Designing a minibinder against PilZ

The target is the pilus assembly protein PilZ from Methylobacterium, or possibly one domain of it: MPADGEAALTTPTGRRNAFRFGVIRFDSEPVGLECLVWELTGDGAILEIEPHSIAPNLFRLESADLSLDRACRVTGREGRKLTVQFGG

The starting design is a helical minibinder of 94 residues: SERLKREAIRLMRKAAKYVDKKLSRALKAAAKALETGDVDVHWKAAKAFILAFDPNDPSNEEVGRLYGKAFDTNSPKDYRALIRALKRMLKAVQ

Co-folded model of the target and the binder:
């Protein structure tokens, strides 16, 4: 389930609690890389990829815990975090 | 930033004595991750926080999120935010 319906009256930005496991997949990594979904932002997410791996700018994010299966484009890389925008 | 990092580590280890086993394990791992800067220890700590998440008590999630940001940025601002959250947690469990 996406956390978009959980925006409390105390968080007017539409930010959703996430803090769940995910997997990203792309052409050269069809098995997938483990990731953490730190935050959902309505049109995107903030992710952290498993250590020692590099994610490309385009990939598919899957998270059963968040009911997510979305195409993603990386819009920012800061420290260990990736900011992504959902496609389509 | 070194002093604030050590204070965060101290508070995490202290809080680990008063909380349930899952959260205690996450706090101990996170303290070690901050102390060593080891990304593999960090990954283990971050996953342990997710496993310790309790939807009936979202304060655990807040500490985990602030830990992750502090590890990532190593900045005084983020350590101060983490320290404040840890003090709130300690006040609630002591």
């Amino acid at each position: 389930m996406p956390a978009d319906g959980e925006a409390a009256l105390t968080t007017p930005t539409g930010r959703r609690n996430a803090f769940r496991f995910g997997v990203i997949r792309f052409d050269s990594e069809p098995v997938g890389l483990e990731c953490l979904v730190w935050e959902l932002t309505g049109d995107g997410a903030i992710l952290e990829i498993e250590p020692h791996s590099i994610a490309p700018n385009l990939f598919r994010l899957e998270s059963a815990d968040l009911s997510l299966d979305r195409a993603c484009r990386v819009t920012g890389r800061e420290g260990r975090k990736l900011t992504v925008q959902f496609g389509g | 930033s070194e002093r604030l990092k050590r204070e965060a580590i101290r508070l995490m280890r202290k809080a680990a004595k008063y909380v349930d086993k899952k959260l205690s394990r996450a706090l101990k791992a996170a303290a070690k991750a901050l102390e060593t800067g080891d990304v593999d220890v960090h990954w283990k700590a971050a996953k342990a926080f997710i496993l310790a998440f309790d939807p009936n008590d979202p304060s655990n999630e807040e500490v985990g999120r602030l830990y992750g940001k502090a590890f990532d940025t190593n900045s005084p601002k983020d350590y101060r935010a983490l320290i404040r959250a840890l003090k709130r947690m300690l006040k609630a469990v002591q």

The binder's third helix lies across the target's strands, with Trp43 reaching from target Glu34 to Pro51, and Phe49 and Ile50 resting near target Phe19. Its fourth helix adds contacts around target Asn17, Trp38 and Arg80. All structures and effects on binding described here come from computation, and none from laboratory measurement. Each trial mutates the template, meaning the best design so far.

Trial 1. What Asp40Ala and Ile50Val are predicted to do to binding is weaken it. Both lie in helix 3. Alanine gives up the aspartate's hydrogen bond to target His52, while valine keeps the isoleucine's contacts with target Phe19, Arg20, Phe21 and Leu36. Binder Trp43 also loses its hydrogen bond to target Glu34. Neither mutation can be blamed individually, and neither is kept.

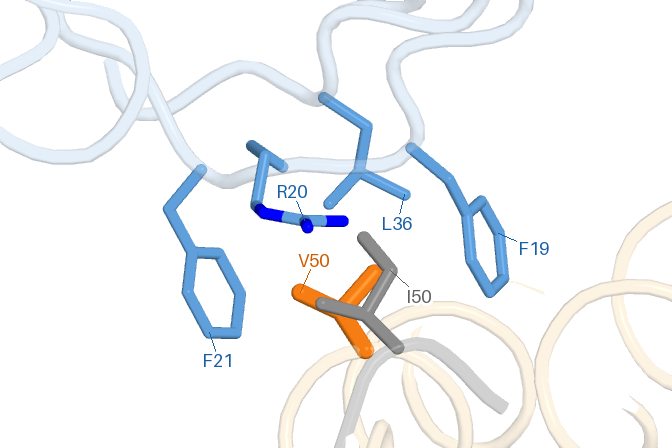
Ile50Val beside target Phe19, Arg20, Phe21 and Leu36, with the old side chain gray, the new one orange and target residues blue. Each close-up shows one of several predicted models, with close polar atoms joined by dashes; only those that persist from model to model count as bonds in the text.

Trial 2. The interface after Val39Tyr is modelled as less stable. Like valine, tyrosine packs against target Pro51 and Arg80, and it adds hydrogen bonds to Glu48 and the Ile49 backbone. However, binder Trp43 and Asp72 lose hydrogen bonds of their own, so the larger ring may disturb its surroundings. Valine stays.

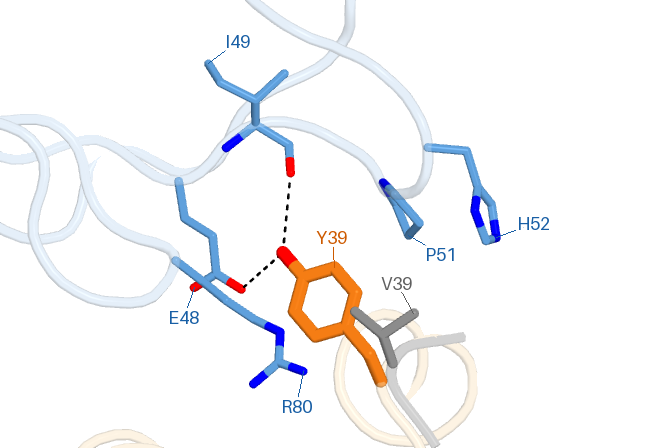
Val39Tyr near target Glu48, Ile49, Pro51 and Arg80.

Trial 3. The binder is changed by Trp43Val, and severe impairment of binding is predicted. Tryptophan covers target Glu34 to Leu36 and Glu48 to Pro51, and donates a hydrogen bond to Glu34. Valine reaches only Pro51. New salt bridges elsewhere apparently cannot replace that broad surface, and tryptophan is retained.

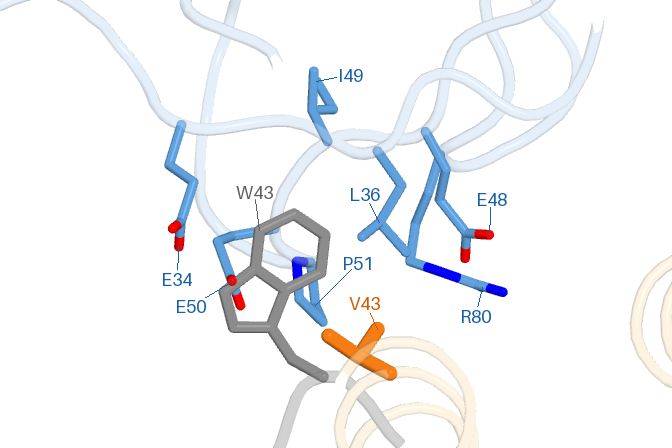
Trp43Val facing target Glu34, Leu36 and Glu48 to Pro51.

Trial 4. Phe53Ile strengthens predicted binding. In the loop after helix 3, phenylalanine lies against target Arg20, whereas isoleucine only grazes Phe19 and Arg20. Binder Glu61 now forms a salt bridge with Arg20, perhaps because the smaller neighbor frees the arginine, although a few other contacts disappear. This design becomes the template.

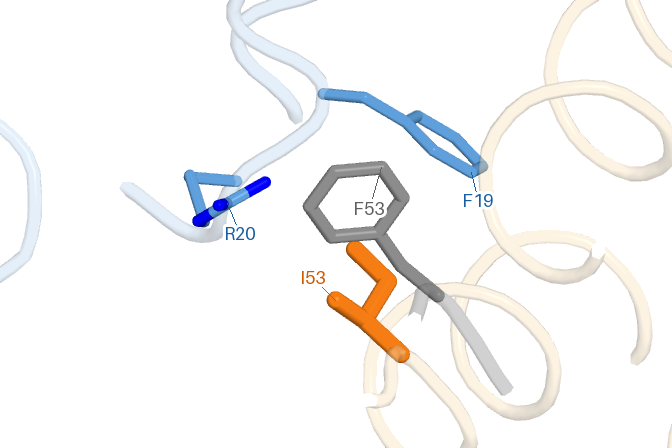
Phe53Ile next to target Phe19 and Arg20.

Trial 5. With Glu61Ala, computed binding remains about level with the template. This helix 4 position loses its salt bridge to target Arg20, and alanine scarcely meets Asn17 and Phe19. Binder Val39 and Ile53 gain packing, which may compensate. The bridge therefore seems dispensable here, but the mutation is not adopted.

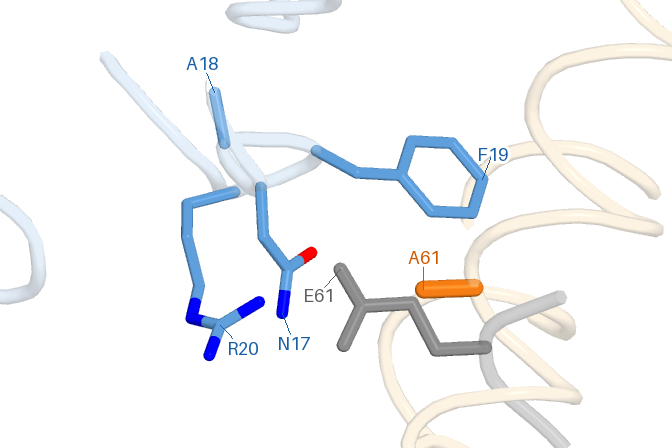
Glu61Ala near target Asn17, Phe19 and Arg20.

Trial 6. The binder bearing Ala15Ile, Asp40Ser and Arg65Val is expected to engage the target more tightly than the template does. Position 15, in helix 1, has no lasting target contact either way. Serine gives up the hydrogen bond to target His52. Valine, in helix 4, preserves the arginine's packing on target Asn17 and Phe19 with a compact, uncharged side chain. Binder Asp72 also gains a salt bridge to target Arg80. The credit cannot be divided, and all three are carried forward.

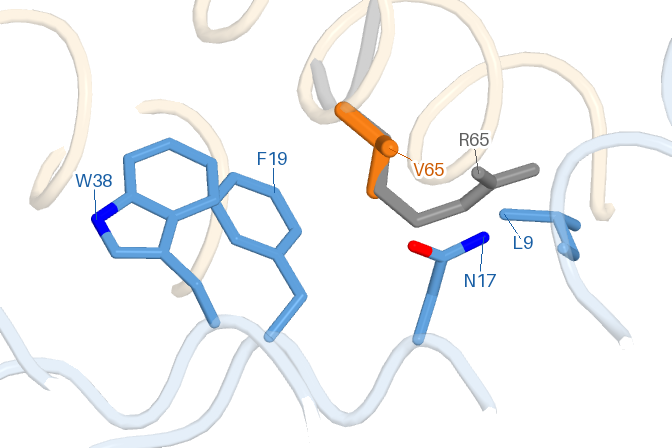
Arg65Val near target Asn17, Phe19 and Trp38, with the old binder overlaid on the new pose.

Trial 7. What Glu61Trp and Phe71Glu do to predicted binding is weaken it. Tryptophan trades the salt bridge with target Arg20 for packing on Ala8, Asn17 and Phe19. Glu71 pairs with target Arg80, which phenylalanine only brushed, but binder Asp72 loses its own bridge to that arginine, so the new pair may merely replace the old. Both mutations are dropped.

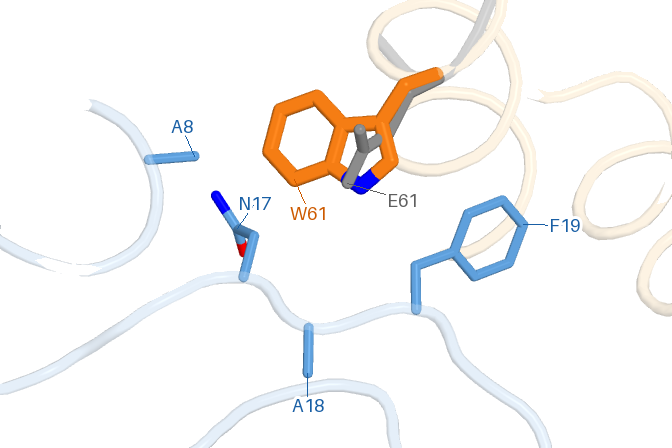
Glu61Trp near target Ala8, Asn17 and Phe19, with the old binder overlaid on the new pose.

Trial 8. After Phe49His and Gly64Leu, the modelled interface is much less stable. Phenylalanine packs against target Phe19, while the more polar histidine finds no consistent partner. Leucine, in helix 4, presses on target Phe19 and Trp38, which glycine hardly reached. Lost aromatic packing, crowding by leucine, or both could be responsible. The template stands.

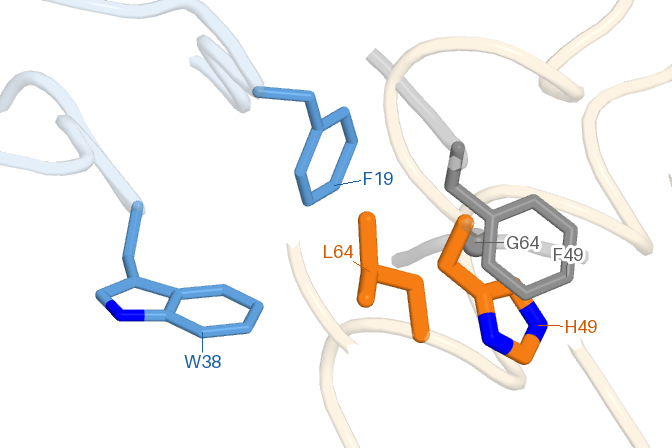
Gly64Leu and Phe49His around target Phe19 and Trp38.

Trial 9. The binder receives Leu51Ala and Ile53Arg, and the predicted result is a large loss of binding. Alanine cannot reach target Phe21 as leucine does. Arginine keeps the isoleucine's packing on target Phe19 and Arg20, but brings a positive charge close to Arg20. Repulsion and lost hydrophobic contact are both plausible causes, and neither mutation is kept.

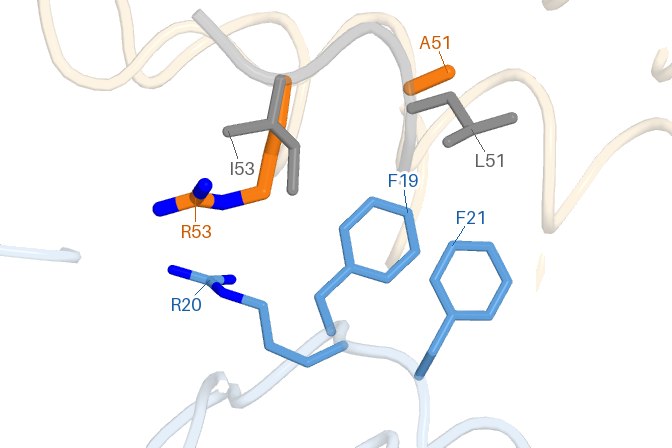
Ile53Arg and Leu51Ala beside target Phe19, Arg20 and Phe21.

Trial 10. Glu61Asp greatly weakens predicted binding. Shorter by one carbon, aspartate loses the salt bridge to target Arg20 and only skims Asn17. Since alanine was tolerated here, albeit in an earlier template, the missing bridge does not explain so large an effect. An unpaired charge and aspartate's poor fit in helices may contribute. Glutamate stays.

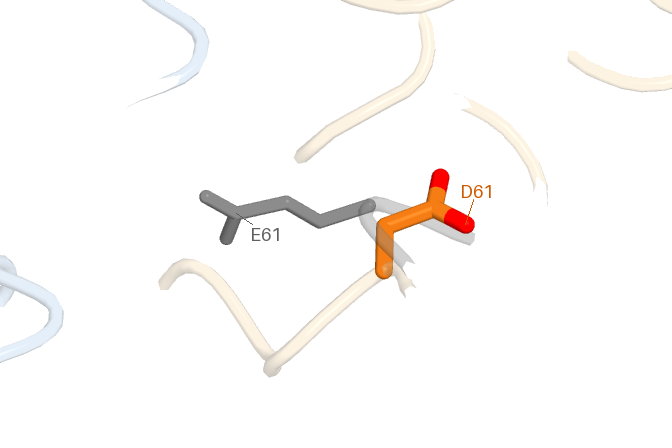
Glu61Asp with the old binder overlaid on the new pose, where no target residue is near enough to be drawn.

Trial 11. With Trp43Arg, computed binding deteriorates sharply. Arginine looks well matched to this acidic patch, forming salt bridges with target Glu34, Glu48 and Glu50. Yet it keeps the tryptophan's packing only at Leu36 and Glu50. Together with the valine result, this suggests that the site needs a broad ring more than a complementary charge. Tryptophan remains.

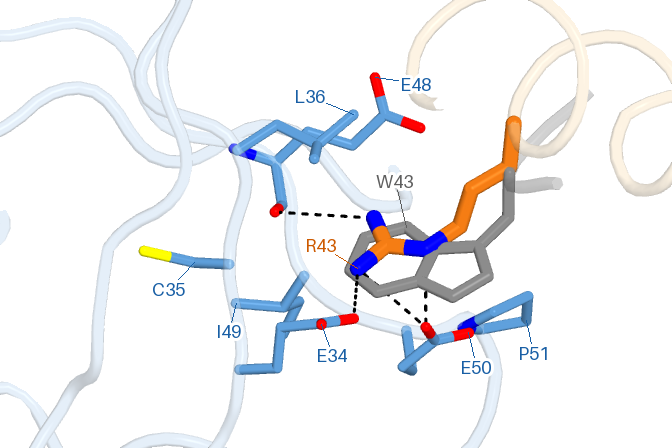
Trp43Arg among target Glu34, Leu36, Glu48 and Glu50.

Trial 12. The binder bearing Val39Ala, Ile50Tyr and Val65Ile is predicted to hold the target far less tightly than the template does. Alanine loses target Pro51, and Ile65 loses target Asn17. Tyrosine gains a hydrogen bond to target Asp65 but leaves Phe19 and Leu36, suggesting a poor fit in the isoleucine's hydrophobic site. The effects cannot be separated, and all three are discarded.

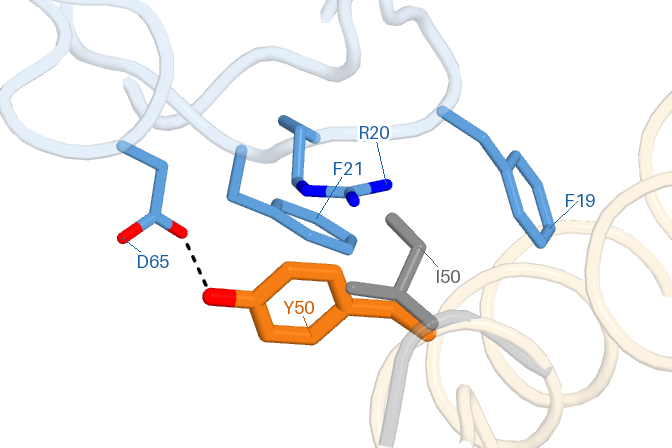
Ile50Tyr near target Phe19, Arg20, Phe21 and Asp65, with the old binder overlaid on the new pose.

Trial 13. What Arg88Val is expected to do to binding is leave it essentially as is. Neither side chain at this helix 5 position makes sustained contact with the target, which probably explains the indifference. The template is unchanged.

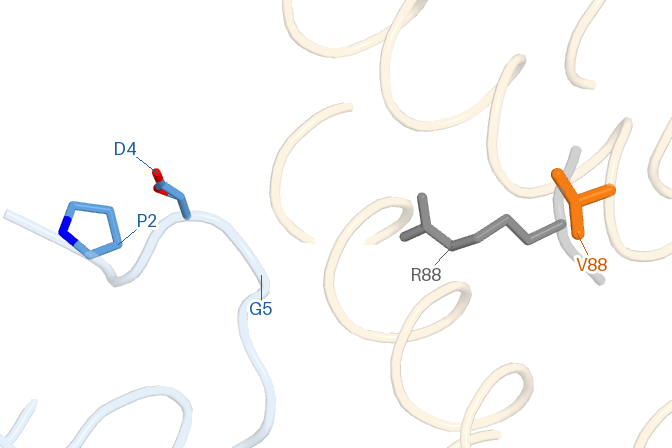
Arg88Val with target Pro2, Asp4 and Gly5.

Trial 14. The interface after Trp43Ile, Lys47Phe and Ile53Val is predicted to be far less stable. Ile43 touches only target Glu48, Glu50 and Arg80. Phe47 packs on target Phe21, Glu34 and Leu36 but cannot form the lysine's salt bridge to Glu34, and Val53 loses target Arg20. The earlier trials at position 43 make removal of tryptophan the likeliest cause, though the others may add to it. None is kept.

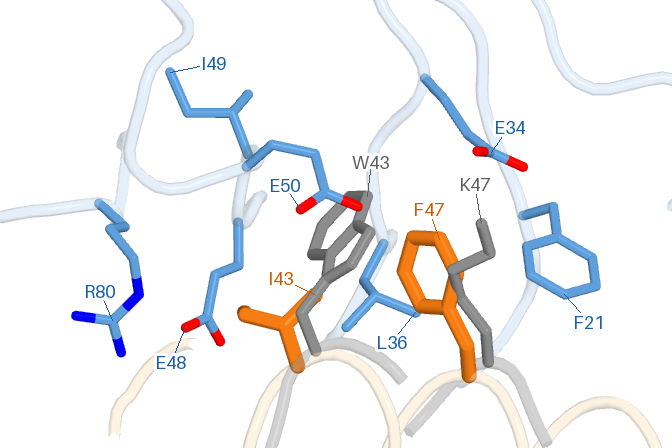
Trp43Ile and Lys47Phe near target Phe21, Glu34, Leu36, Glu48 and Glu50.

Trial 15. The binder is changed by Phe49Leu, Ile50Leu and Glu61Leu, and predicted binding is impaired. All three leucines touch target Phe19. However, position 49 loses its aromatic ring, position 50 no longer reaches target Leu36, and position 61 exchanges its salt bridge with target Arg20 for hydrophobic contact. No single cause is isolated, and the template stands.

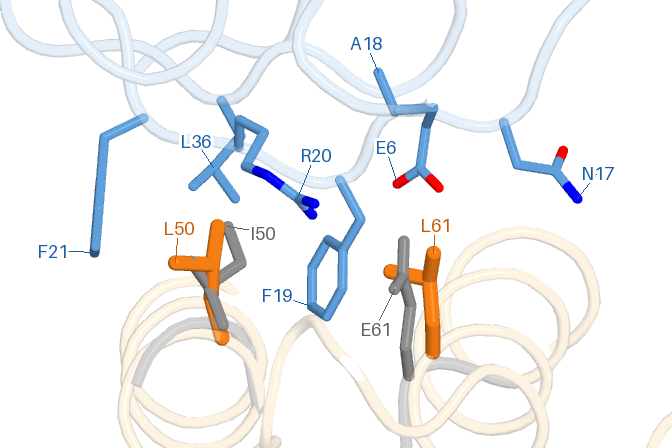
Ile50Leu and Glu61Leu near target Phe19, Arg20, Phe21 and Leu36.

Trial 16. Ala46Leu and Ile50Val together strengthen predicted binding. Alanine touches only target Trp38, whereas leucine also reaches Phe19 and Leu36. One helical turn away, valine gives up Leu36 but keeps Phe19, Arg20 and Phe21. Binder Trp43 gains contact with Phe21 and recovers its hydrogen bond to Glu34. Ile50Val was also part of the unfavorable pair in trial 1, so its value may depend on leucine filling the adjacent space. Both are carried forward.

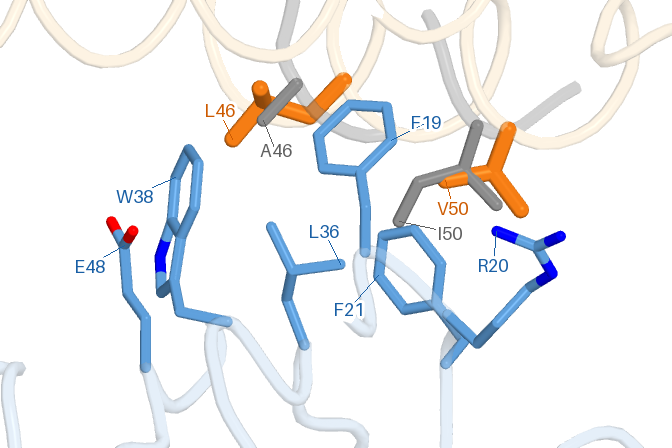
Ile50Val and Ala46Leu against target Phe19, Phe21, Leu36 and Trp38.

Trial 17. With Gly68Ala, computed binding deteriorates. The added methyl group in helix 4 packs on target Trp38, which glycine only grazes, but binder Leu46 loses its contact with the same ring. The two side chains may compete for Trp38. Glycine is retained.

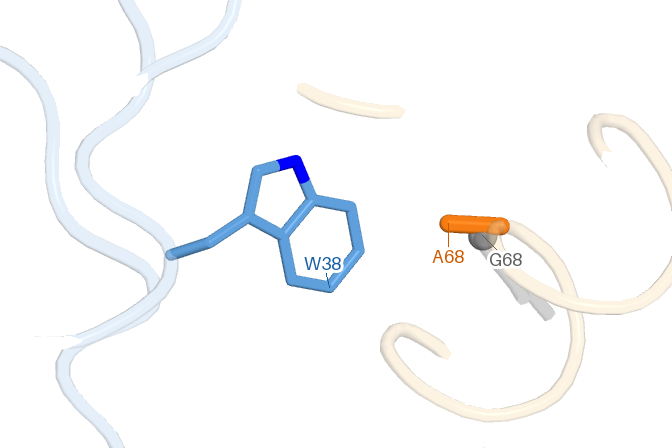
Gly68Ala beside target Trp38.

The best design overall comes from trial 16 and carries Ala15Ile, Asp40Ser, Ala46Leu, Ile50Val, Phe53Ile and Arg65Val. It is predicted to bind far better than the starting design, with a confidently modelled interface.

Its sequence is: SERLKREAIRLMRKIAKYVDKKLSRALKAAAKALETGDVSVHWKALKAFVLAIDPNDPSNEEVGVLYGKAFDTNSPKDYRALIRALKRMLKAVQ

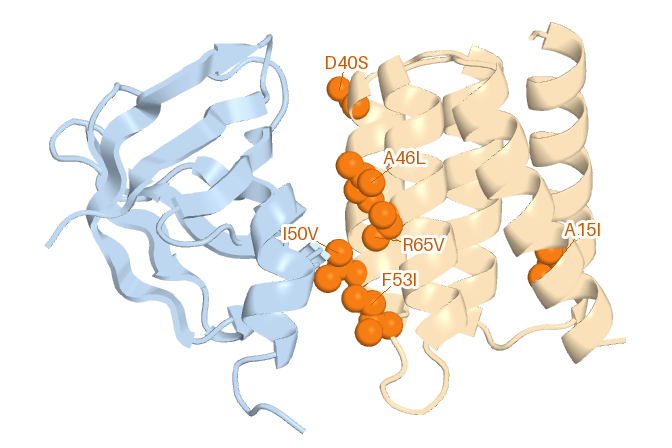
The final complex, with the target pale blue, the binder pale orange and side chains that differ from the start as orange spheres.

For this target, the predictions favor an interface carried by helix 3. The clearest preference is for tryptophan at binder position 43, spread across the target's strands and hydrogen bonded to Glu34, with binder Lys47 pairing with the same glutamate. Target Phe19, Phe21, Leu36 and Trp38 offer a hydrophobic surface, best matched here by binder Leu46, Phe49 and Val50 in combination. At its edge, the favored binder residues are isoleucine at 53, valine at 65 and glutamate at 61, which pairs with target Arg20, although alanine at 61 was tolerated in an earlier template.

The predictions argue against smaller or charged replacements for binder Trp43, tyrosine at 39, aspartate at 61 and even a methyl group at 68. With less certainty, because they were tried only in combinations, they also disfavor histidine at 49, tyrosine at 50, leucine at 64 and a positive charge at 53 beside target Arg20. Added hydrogen bonds and salt bridges bring no predicted benefit in these trials when they displace well-fitted packing.